Researcher: A tryptophan on a loop stands out at this site on a YceI family protein from Betaproteobacteria. The binder is an antibody Fv.

Target: MGALRYGLAGLLLSAGLAAQAQTVDLAKSQLKFTFKQEEVPVEGQFRKFAAQVSFDPAKPEAGKAEVSVELSSVDGGSPDATGELGKKSWFDSAHFPQAKFSASGFKALGGGKFQAPGKLSLKGKTLPVTVTFTSKPEGKGLLLTGSTTVNRLAFAVGDGVWADTDSVADAVQVQFKLLVNP

Starting design: VH: QVQLQQSGPRLVRPSQTLSLTCAISGDSVSRGLIYWSWIRQSPSRGLEWLGRTIKARSWENDYAVSVKSRITVNPDTSRNQFTLQLNSVTPEDTALYYCARSKLNFQSGHSLKFDYWGQGTLVTVSS VL: QSALTQPASVSGSPGQSITISCTGTSSVVEYMDYLNWYQQHPDKAPKVLLYEVSKRPSGVSSRFSGSKSGNTASLTISGLQAEDQADYHCSSYASEGLQVFGGGTKLTVL

Folding the sequences together gives this model.
Amino acid sequence: MGALRYGLAGLLLSAGLAAQAQTVDLAKSQLKFTFKQEEVPVEGQFRKFAAQVSFDPAKPEAGKAEVSVELSSVDGGSPDATGELGKKSWFDSAHFPQAKFSASGFKALGGGKFQAPGKLSLKGKTLPVTVTFTSKPEGKGLLLTGSTTVNRLAFAVGDGVWADTDSVADAVQVQFKLLVNP
Amino acid sequence: QVQLQQSGPRLVRPSQTLSLTCAISGDSVSRGLIYWSWIRQSPSRGLEWLGRTIKARSWENDYAVSVKSRITVNPDTSRNQFTLQLNSVTPEDTALYYCARSKLNFQSGHSLKFDYWGQGTLVTVSS
Amino acid sequence: QSALTQPASVSGSPGQSITISCTGTSSVVEYMDYLNWYQQHPDKAPKVLLYEVSKRPSGVSSRFSGSKSGNTASLTISGLQAEDQADYHCSSYASEGLQVFGGGTKLTVL
Repeated sequence: MGALRYGLAGLLLSAGLAAQAQTVDLAKSQLKFTFKQEEVPVEGQFRKFAAQVSFDPAKPEAGKAEVSVELSSVDGGSPDATGELGKKSWFDSAHFPQAKFSASGFKALGGGKFQAPGKLSLKGKTLPVTVTFTSKPEGKGLLLTGSTTVNRLAFAVGDGVWADTDSVADAVQVQFKLLVNP
Repeated sequence: QVQLQQSGPRLVRPSQTLSLTCAISGDSVSRGLIYWSWIRQSPSRGLEWLGRTIKARSWENDYAVSVKSRITVNPDTSRNQFTLQLNSVTPEDTALYYCARSKLNFQSGHSLKFDYWGQGTLVTVSS
Repeated sequence: QSALTQPASVSGSPGQSITISCTGTSSVVEYMDYLNWYQQHPDKAPKVLLYEVSKRPSGVSSRFSGSKSGNTASLTISGLQAEDQADYHCSSYASEGLQVFGGGTKLTVL
């Protein structure tokens, strides 16, 4: 009797949770990166990615994110960059078609700022990466605007002749906007 | 000064392999950020880029779709040269063949800027 | 048929200005900002004349200029001289890492 009642309530709660599940509006979202070659910034973006985000600014500790990036969708900001970034020295996207980020247990930093401690899987390596973002009401949803810095050589991205950090800096600034709807 | 000196046969029979060599002076075939390309020219097709090689982590090649199944570009670091091999040639492969150099630059697209060219080798494919 | 279309020939008299066009099809249209021009005299290899539409390498006369409007790049030669008689080729990217040339334009100086 108790299990059946909670089972039906659990099923209804699951349907209710599914109806309350947040969605990411990818058409109004973007994922960009900036790196420097000989001190000159080169900006690129990923044109195809998927994101699942569960975030309430009042309960950041329950926050979760799963982001999957199609590396073959890279636009490197120039034909030479786009042509090379998929190759073995860079993303090796034929072998590693996706980068994945997962995070849970977000932290409030005050002033509308939050931290998402997570892990980035890229080119066969998984390393801790912490993202910092702001949350702003946007229509009925939340606009999450944030960034992180990734050390590309820790993932063997741009090895060989590209490992010279005077030629291409190790630090890559990743910038995003995610529109999360209720 | 960079100079590219070509060598190879001028006559190749149909179905055979065309093989050309480009010897480099004033530069190194293994120097990073440099593409080494083969380009051909014919009255019917004009200039046609065939393929290239570059020393990255390892040697990496790019080939034109029209020839990708038949082409190989090989570096030879000990002789400071690179070669073109084009298998199963037909009379449509009759052309003036050039080797050429360009630079890789992420900020622009300089890989199409061929700054040094070989002297050209006219290859006739006929029986 | 090339993905970059050039007129087969153009002509001009000494001292005049002439323009050679290069029009990209759908496979090259997004790469027209990277279009290069080559000059080729008879029995010689091509030589870079302009790169990235309008940039001149060291040693190229300011009589050669380049521009782009939509999908069409233009090479303009002002103050035409006899030694400008040559073939002119445009080139660009067709897709990531793939490269194409126009069919070439023969310039005759009358």

Modeller: All structures and binding changes here are computed predictions, not measurements. Numbering is sequential along each chain. Antibody residues are labelled heavy or light; the others, like that tryptophan, W162, are the target's.

Researcher: The first round swaps S to K at heavy position 108 and Y to I at light 93. The serine grazes S78; the tyrosine rests on P79 and hydrogen-bonds to D80. How does the interaction change?

Modeller: It is predicted to strengthen, making this the current lead. The lysine skims D80, the isoleucine has no lasting contact, and the backbones of heavy Q107 and G109 gain hydrogen bonds to S78 and D80 respectively. Heavy CDR-H3 may sit better, though neither swap can be credited alone.

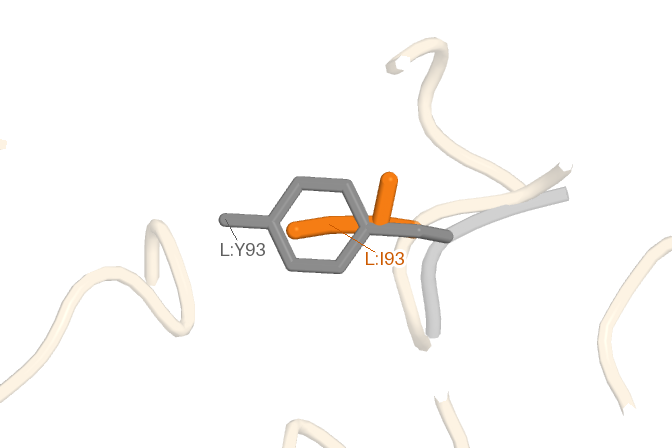
Y to I at light 93, with no target residue near enough to draw; close-ups show old side chains gray, new ones orange and target residues blue. The close-ups each come from a single predicted structure, whose polar contacts are dashed; some don't hold up in repeat predictions, and the text doesn't count them.

Researcher: Is Y to F at heavy 35, K to F at heavy 103 and E to I at light 52 an upgrade? The tyrosine now brushes V161, the lysine salt-bridges E38, and the glutamate lies near the similarly charged D80.

Modeller: No, a large predicted downgrade, without a reliable pose. Losing the salt bridge may outweigh any relief from repulsion.

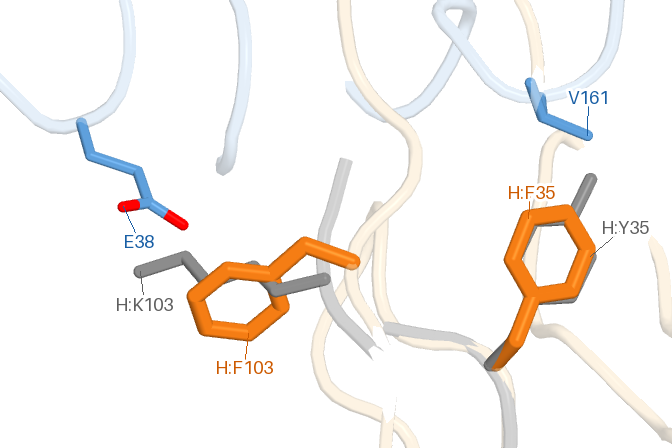
K to F at heavy 103 and Y to F at heavy 35, with target E38 and V161.

Researcher: What would you anticipate from K to R at heavy 103, F to Y at heavy 106 and Q to I at heavy 107? The lysine pairs with E38. The phenylalanine nestles among F35, V42, A81, E84, L85, W90 and W162, its backbone bonded to Q37. The glutamine touches V42 and bonds to S78 through its backbone.

Modeller: A steep decline in predicted binding, with no dependable placement. That largely nonpolar pocket may not accommodate an added hydroxyl, though the other swaps could contribute.

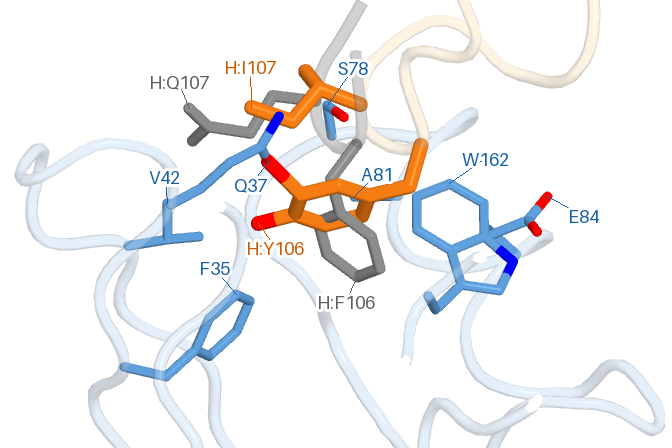
F to Y at heavy 106 and Q to I at heavy 107, with target F35, V42, S78 and W162.

Researcher: How do R to S at heavy 57, N to D at heavy 105 and I to Y at light 93 alter things? The CDR-H2 arginine salt-bridges D159 and touches A163, the asparagine grazes Q37 and W162, and the isoleucine lacks a steady partner.

Modeller: The modelled interaction is diminished, and the pose shifts. The tyrosine regains P79 and D80, and heavy R52 pairs with D80, but the serine and aspartate make only glancing contacts. Heavy R31 loses E38, heavy L33 loses Q37 and S167, and heavy E60 approaches the likewise negative E84. The arginine may help hold the better orientation.

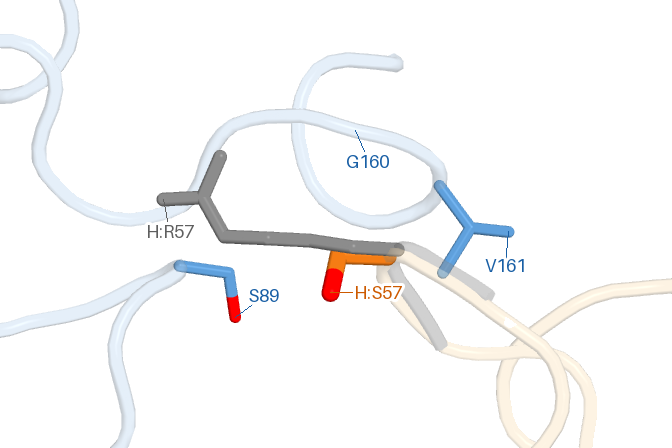
R to S at heavy 57, with target S89, G160 and V161.

Researcher: Is G to N at heavy 32 an upgrade? This CDR-H1 glycine lightly touches E38, D164 and S167.

Modeller: No, a severe computed downgrade from one swap, leaving no convincing pose. The loop probably needs glycine's small size or backbone freedom.

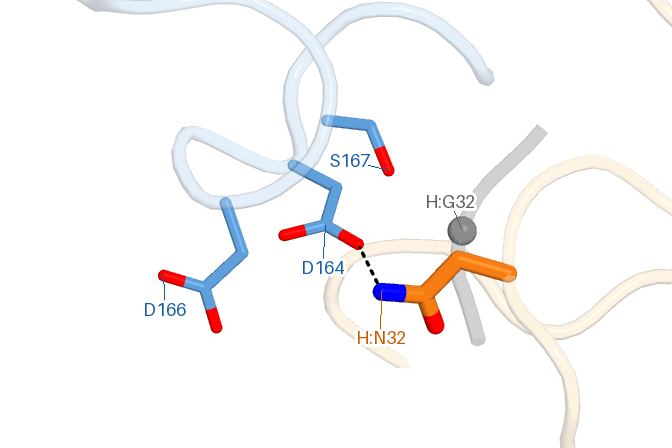
G to N at heavy 32, with target D164, D166 and S167.

Researcher: What do you expect from N to V at heavy 105 and F to E at heavy 106? The asparagine skims Q37 and W162; the phenylalanine fills the pocket.

Modeller: A sharp predicted decline, with the pose unresolved. Burying a carboxylate among hydrophobic residues, beside E84, is probably costly.

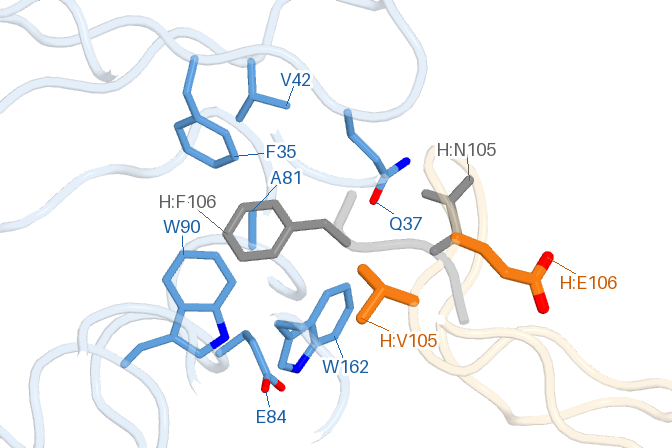
F to E at heavy 106 and N to V at heavy 105, with target F35, E84, W90 and W162.

Researcher: From those same contacts, how does N to V at heavy 105 with F to H at heavy 106 affect the interaction?

Modeller: It is greatly diminished in the model, with no trustworthy pose. Histidine's ring may be too small and polar, although the valine shared by both rounds could also be responsible.

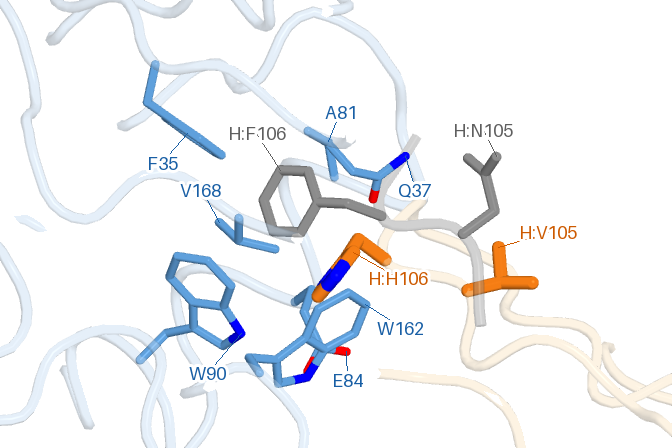
F to H at heavy 106 and N to V at heavy 105, with target F35, W90, W162 and V168.

Researcher: Take R to I at heavy 57, K to H at heavy 103 and K to Y at light 55. The originals respectively pair with D159, pair with E38 and graze D80. An upgrade?

Modeller: No, a major predicted downgrade, without a settled pose. Removing positive charges facing an acidic surface plausibly hurts, but their individual shares are unclear.

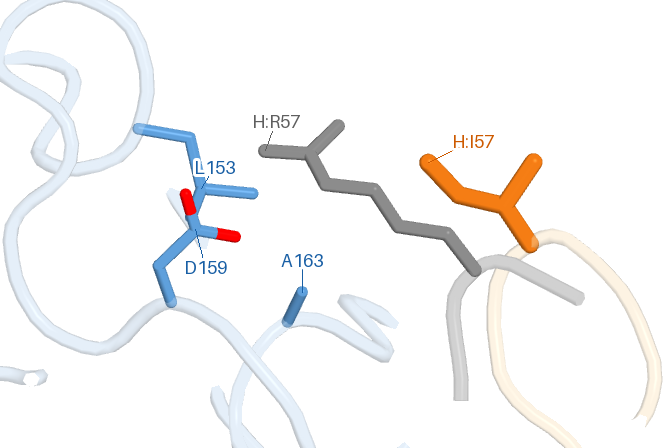
R to I at heavy 57, with target L153, D159 and A163.

Researcher: What should follow from R to G at heavy 57 and K to R at heavy 103, the partners of D159 and E38?

Modeller: A large decline in computed binding, and no reliable placement. Heavy 103 stays positive, so I suspect the lost D159 bridge, though arginine's bulk at heavy 103 may also matter.

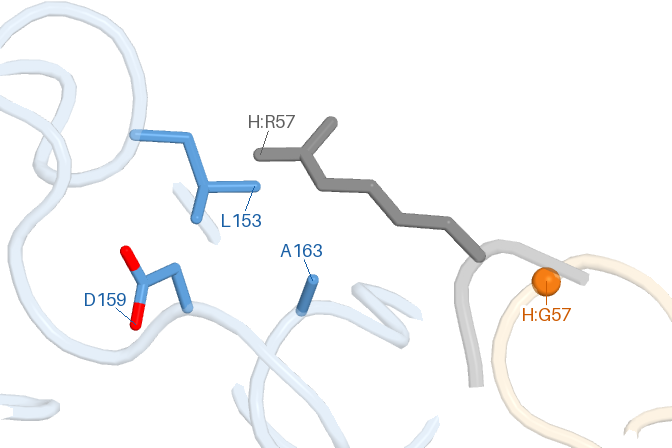
R to G at heavy 57, with target L153, D159 and A163.

Researcher: How do L to R at heavy 104 and H to F at heavy 110 change the interaction? The leucine lies against V161 and W162; the histidine hydrogen-bonds to E84 and touches W162.

Modeller: It is predicted to weaken. The arginine keeps W162 and adds a backbone bond to Q37, while the phenylalanine meets D80, A81, E84 and W162. However, the hydrogen bond to E84 disappears, as do the loop's backbone bonds to S78 and D80. The new packing apparently cannot repay those losses.

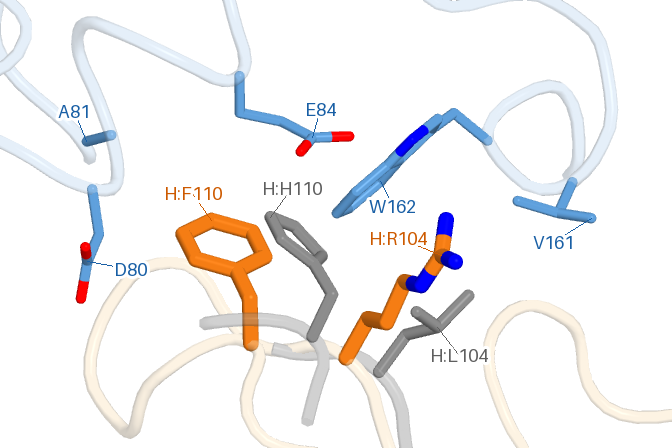
H to F at heavy 110 and L to R at heavy 104, with target D80, E84, V161 and W162.

Researcher: Is Q to P at heavy 107 an upgrade? The glutamine has its V42 contact and backbone bond to S78.

Modeller: Yes, a predicted upgrade, and it becomes the current lead. Proline sits against D80 and A81, heavy K108 salt-bridges D80, and heavy R57 bonds to L153's backbone. Heavy G109 loses its bond to D80, and heavy H110 releases E84. Proline may stiffen the loop in a useful shape.

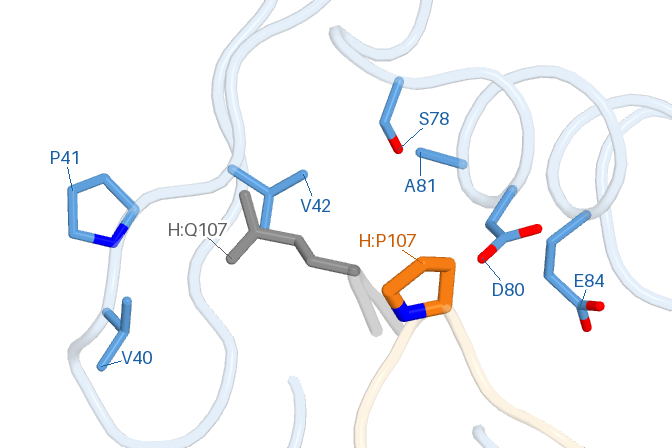
Q to P at heavy 107, with target V42, S78, D80 and A81.

Researcher: What would you anticipate from R to W at heavy 57 and P to R at heavy 107? The arginine holds D159 and L153; the proline touches D80 and A81.

Modeller: A steep predicted decline, with no credible pose. Tryptophan cannot replace the salt bridge, and any stiffening from proline goes too; either could matter.

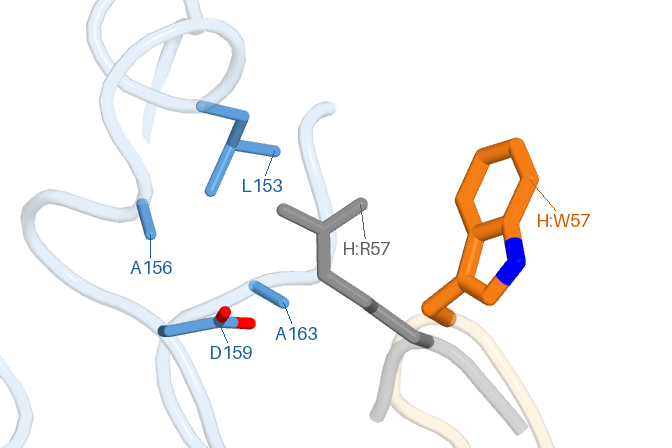
R to W at heavy 57, with target L153, A156, D159 and A163.

Researcher: What do A to I at heavy 56, N to T at heavy 105 and F to N at heavy 106 do? The alanine brushes G160 and V161, the asparagine brushes Q37 and W162, and the phenylalanine occupies its pocket.

Modeller: The computed interaction is much diminished, and the placement uncertain. A small amide probably leaves the pocket underfilled, though the accompanying swaps cloud the cause.

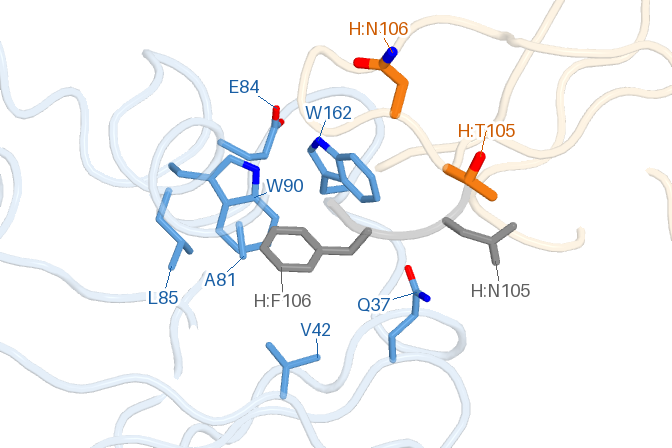
F to N at heavy 106 and N to T at heavy 105, with target V42, L85, W90 and W162.

Researcher: Is K to H at heavy 103, P to Q at heavy 107 and G to I at heavy 109 an upgrade? The lysine pairs with E38, the proline meets D80 and A81, and the glycine just reaches W162.

Modeller: Yes, a large predicted upgrade, now the current lead. Histidine hydrogen-bonds to E38, and glutamine to S78 and G76's backbone. Isoleucine presses against D80, E84 and W162, its backbone bonding to D80. Heavy L104 and H110 add backbone bonds to Q37 and D80 respectively. Fuller packing and these bonds seem to outweigh losing heavy K108's salt bridge and heavy R57's bond to L153, but no swap is isolated.

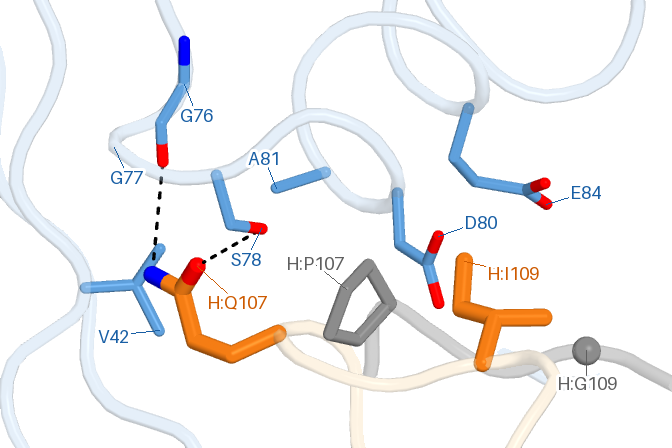
P to Q at heavy 107 and G to I at heavy 109, with target G76, S78, D80 and E84.

Researcher: What do you expect from K to W at heavy 55 and F to N at heavy 106? The lysine skims V161; the phenylalanine retains its pocket contacts.

Modeller: A large decline in modelled binding, without a clear pose. Losing the ring is again the likely cause, though tryptophan could crowd CDR-H2.

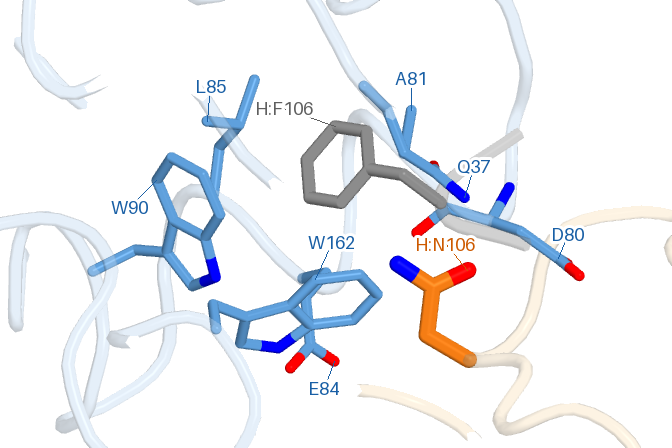
F to N at heavy 106, with target A81, L85, W90 and W162.

Researcher: How do A to W at heavy 56 and F to R at heavy 106 alter the interaction? The alanine now rests against G160 and V161, and the phenylalanine sits in the pocket.

Modeller: It is predicted to be far weaker, with no dependable pose. Charge in the pocket and bulk at a close contact are both plausible causes.

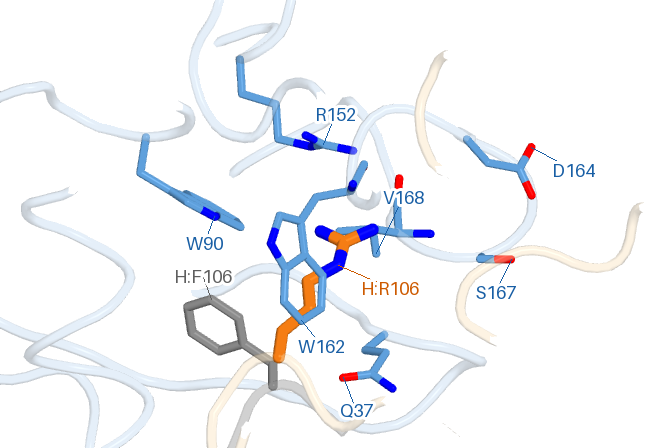
F to R at heavy 106, with target Q37, W90, R152 and W162.

Researcher: Which design comes out best?

Modeller: The one from round fourteen, predicted to bind far better than the start. It carries K to H at heavy 103, S to K at heavy 108, G to I at heavy 109 and Y to I at light 93.

Final design: VH: QVQLQQSGPRLVRPSQTLSLTCAISGDSVSRGLIYWSWIRQSPSRGLEWLGRTIKARSWENDYAVSVKSRITVNPDTSRNQFTLQLNSVTPEDTALYYCARSHLNFQKIHSLKFDYWGQGTLVTVSS VL: QSALTQPASVSGSPGQSITISCTGTSSVVEYMDYLNWYQQHPDKAPKVLLYEVSKRPSGVSSRFSGSKSGNTASLTISGLQAEDQADYHCSSIASEGLQVFGGGTKLTVL

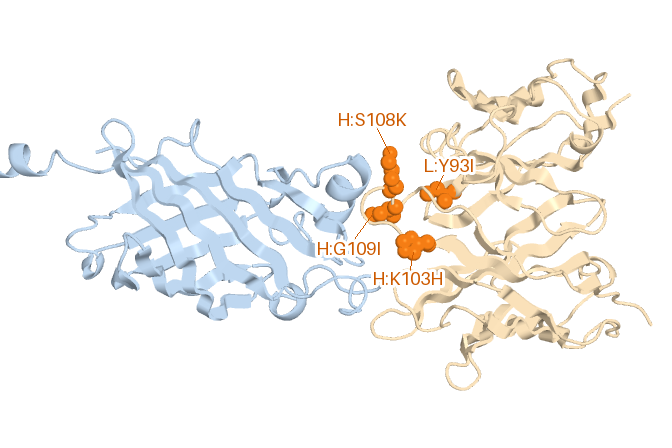
The whole final complex, target pale blue and binder pale orange, with side chains that differ from the start as orange spheres.

Researcher: What does this target want from a binder?

Modeller: The predictions favor a heavy-chain interface centred on heavy F106, in the pocket lined by F35, L85, W90 and W162. Aliphatic heavy L33, L104 and I109 also surround W162. The acidic rim suits positive or hydrogen-bonding partners: heavy R57 for D159, heavy R31 and H103 for E38, and heavy H110 and light Y34 for D80. At heavy 107, proline wins as a lone swap, while glutamine serves in the best combination.

They also favor keeping glycine at heavy 32 and, less certainly, a small side chain at heavy 56. They argue against replacing heavy F106 with anything more polar or removing heavy R57's charge: every such variant fares worse, although each carries other swaps too.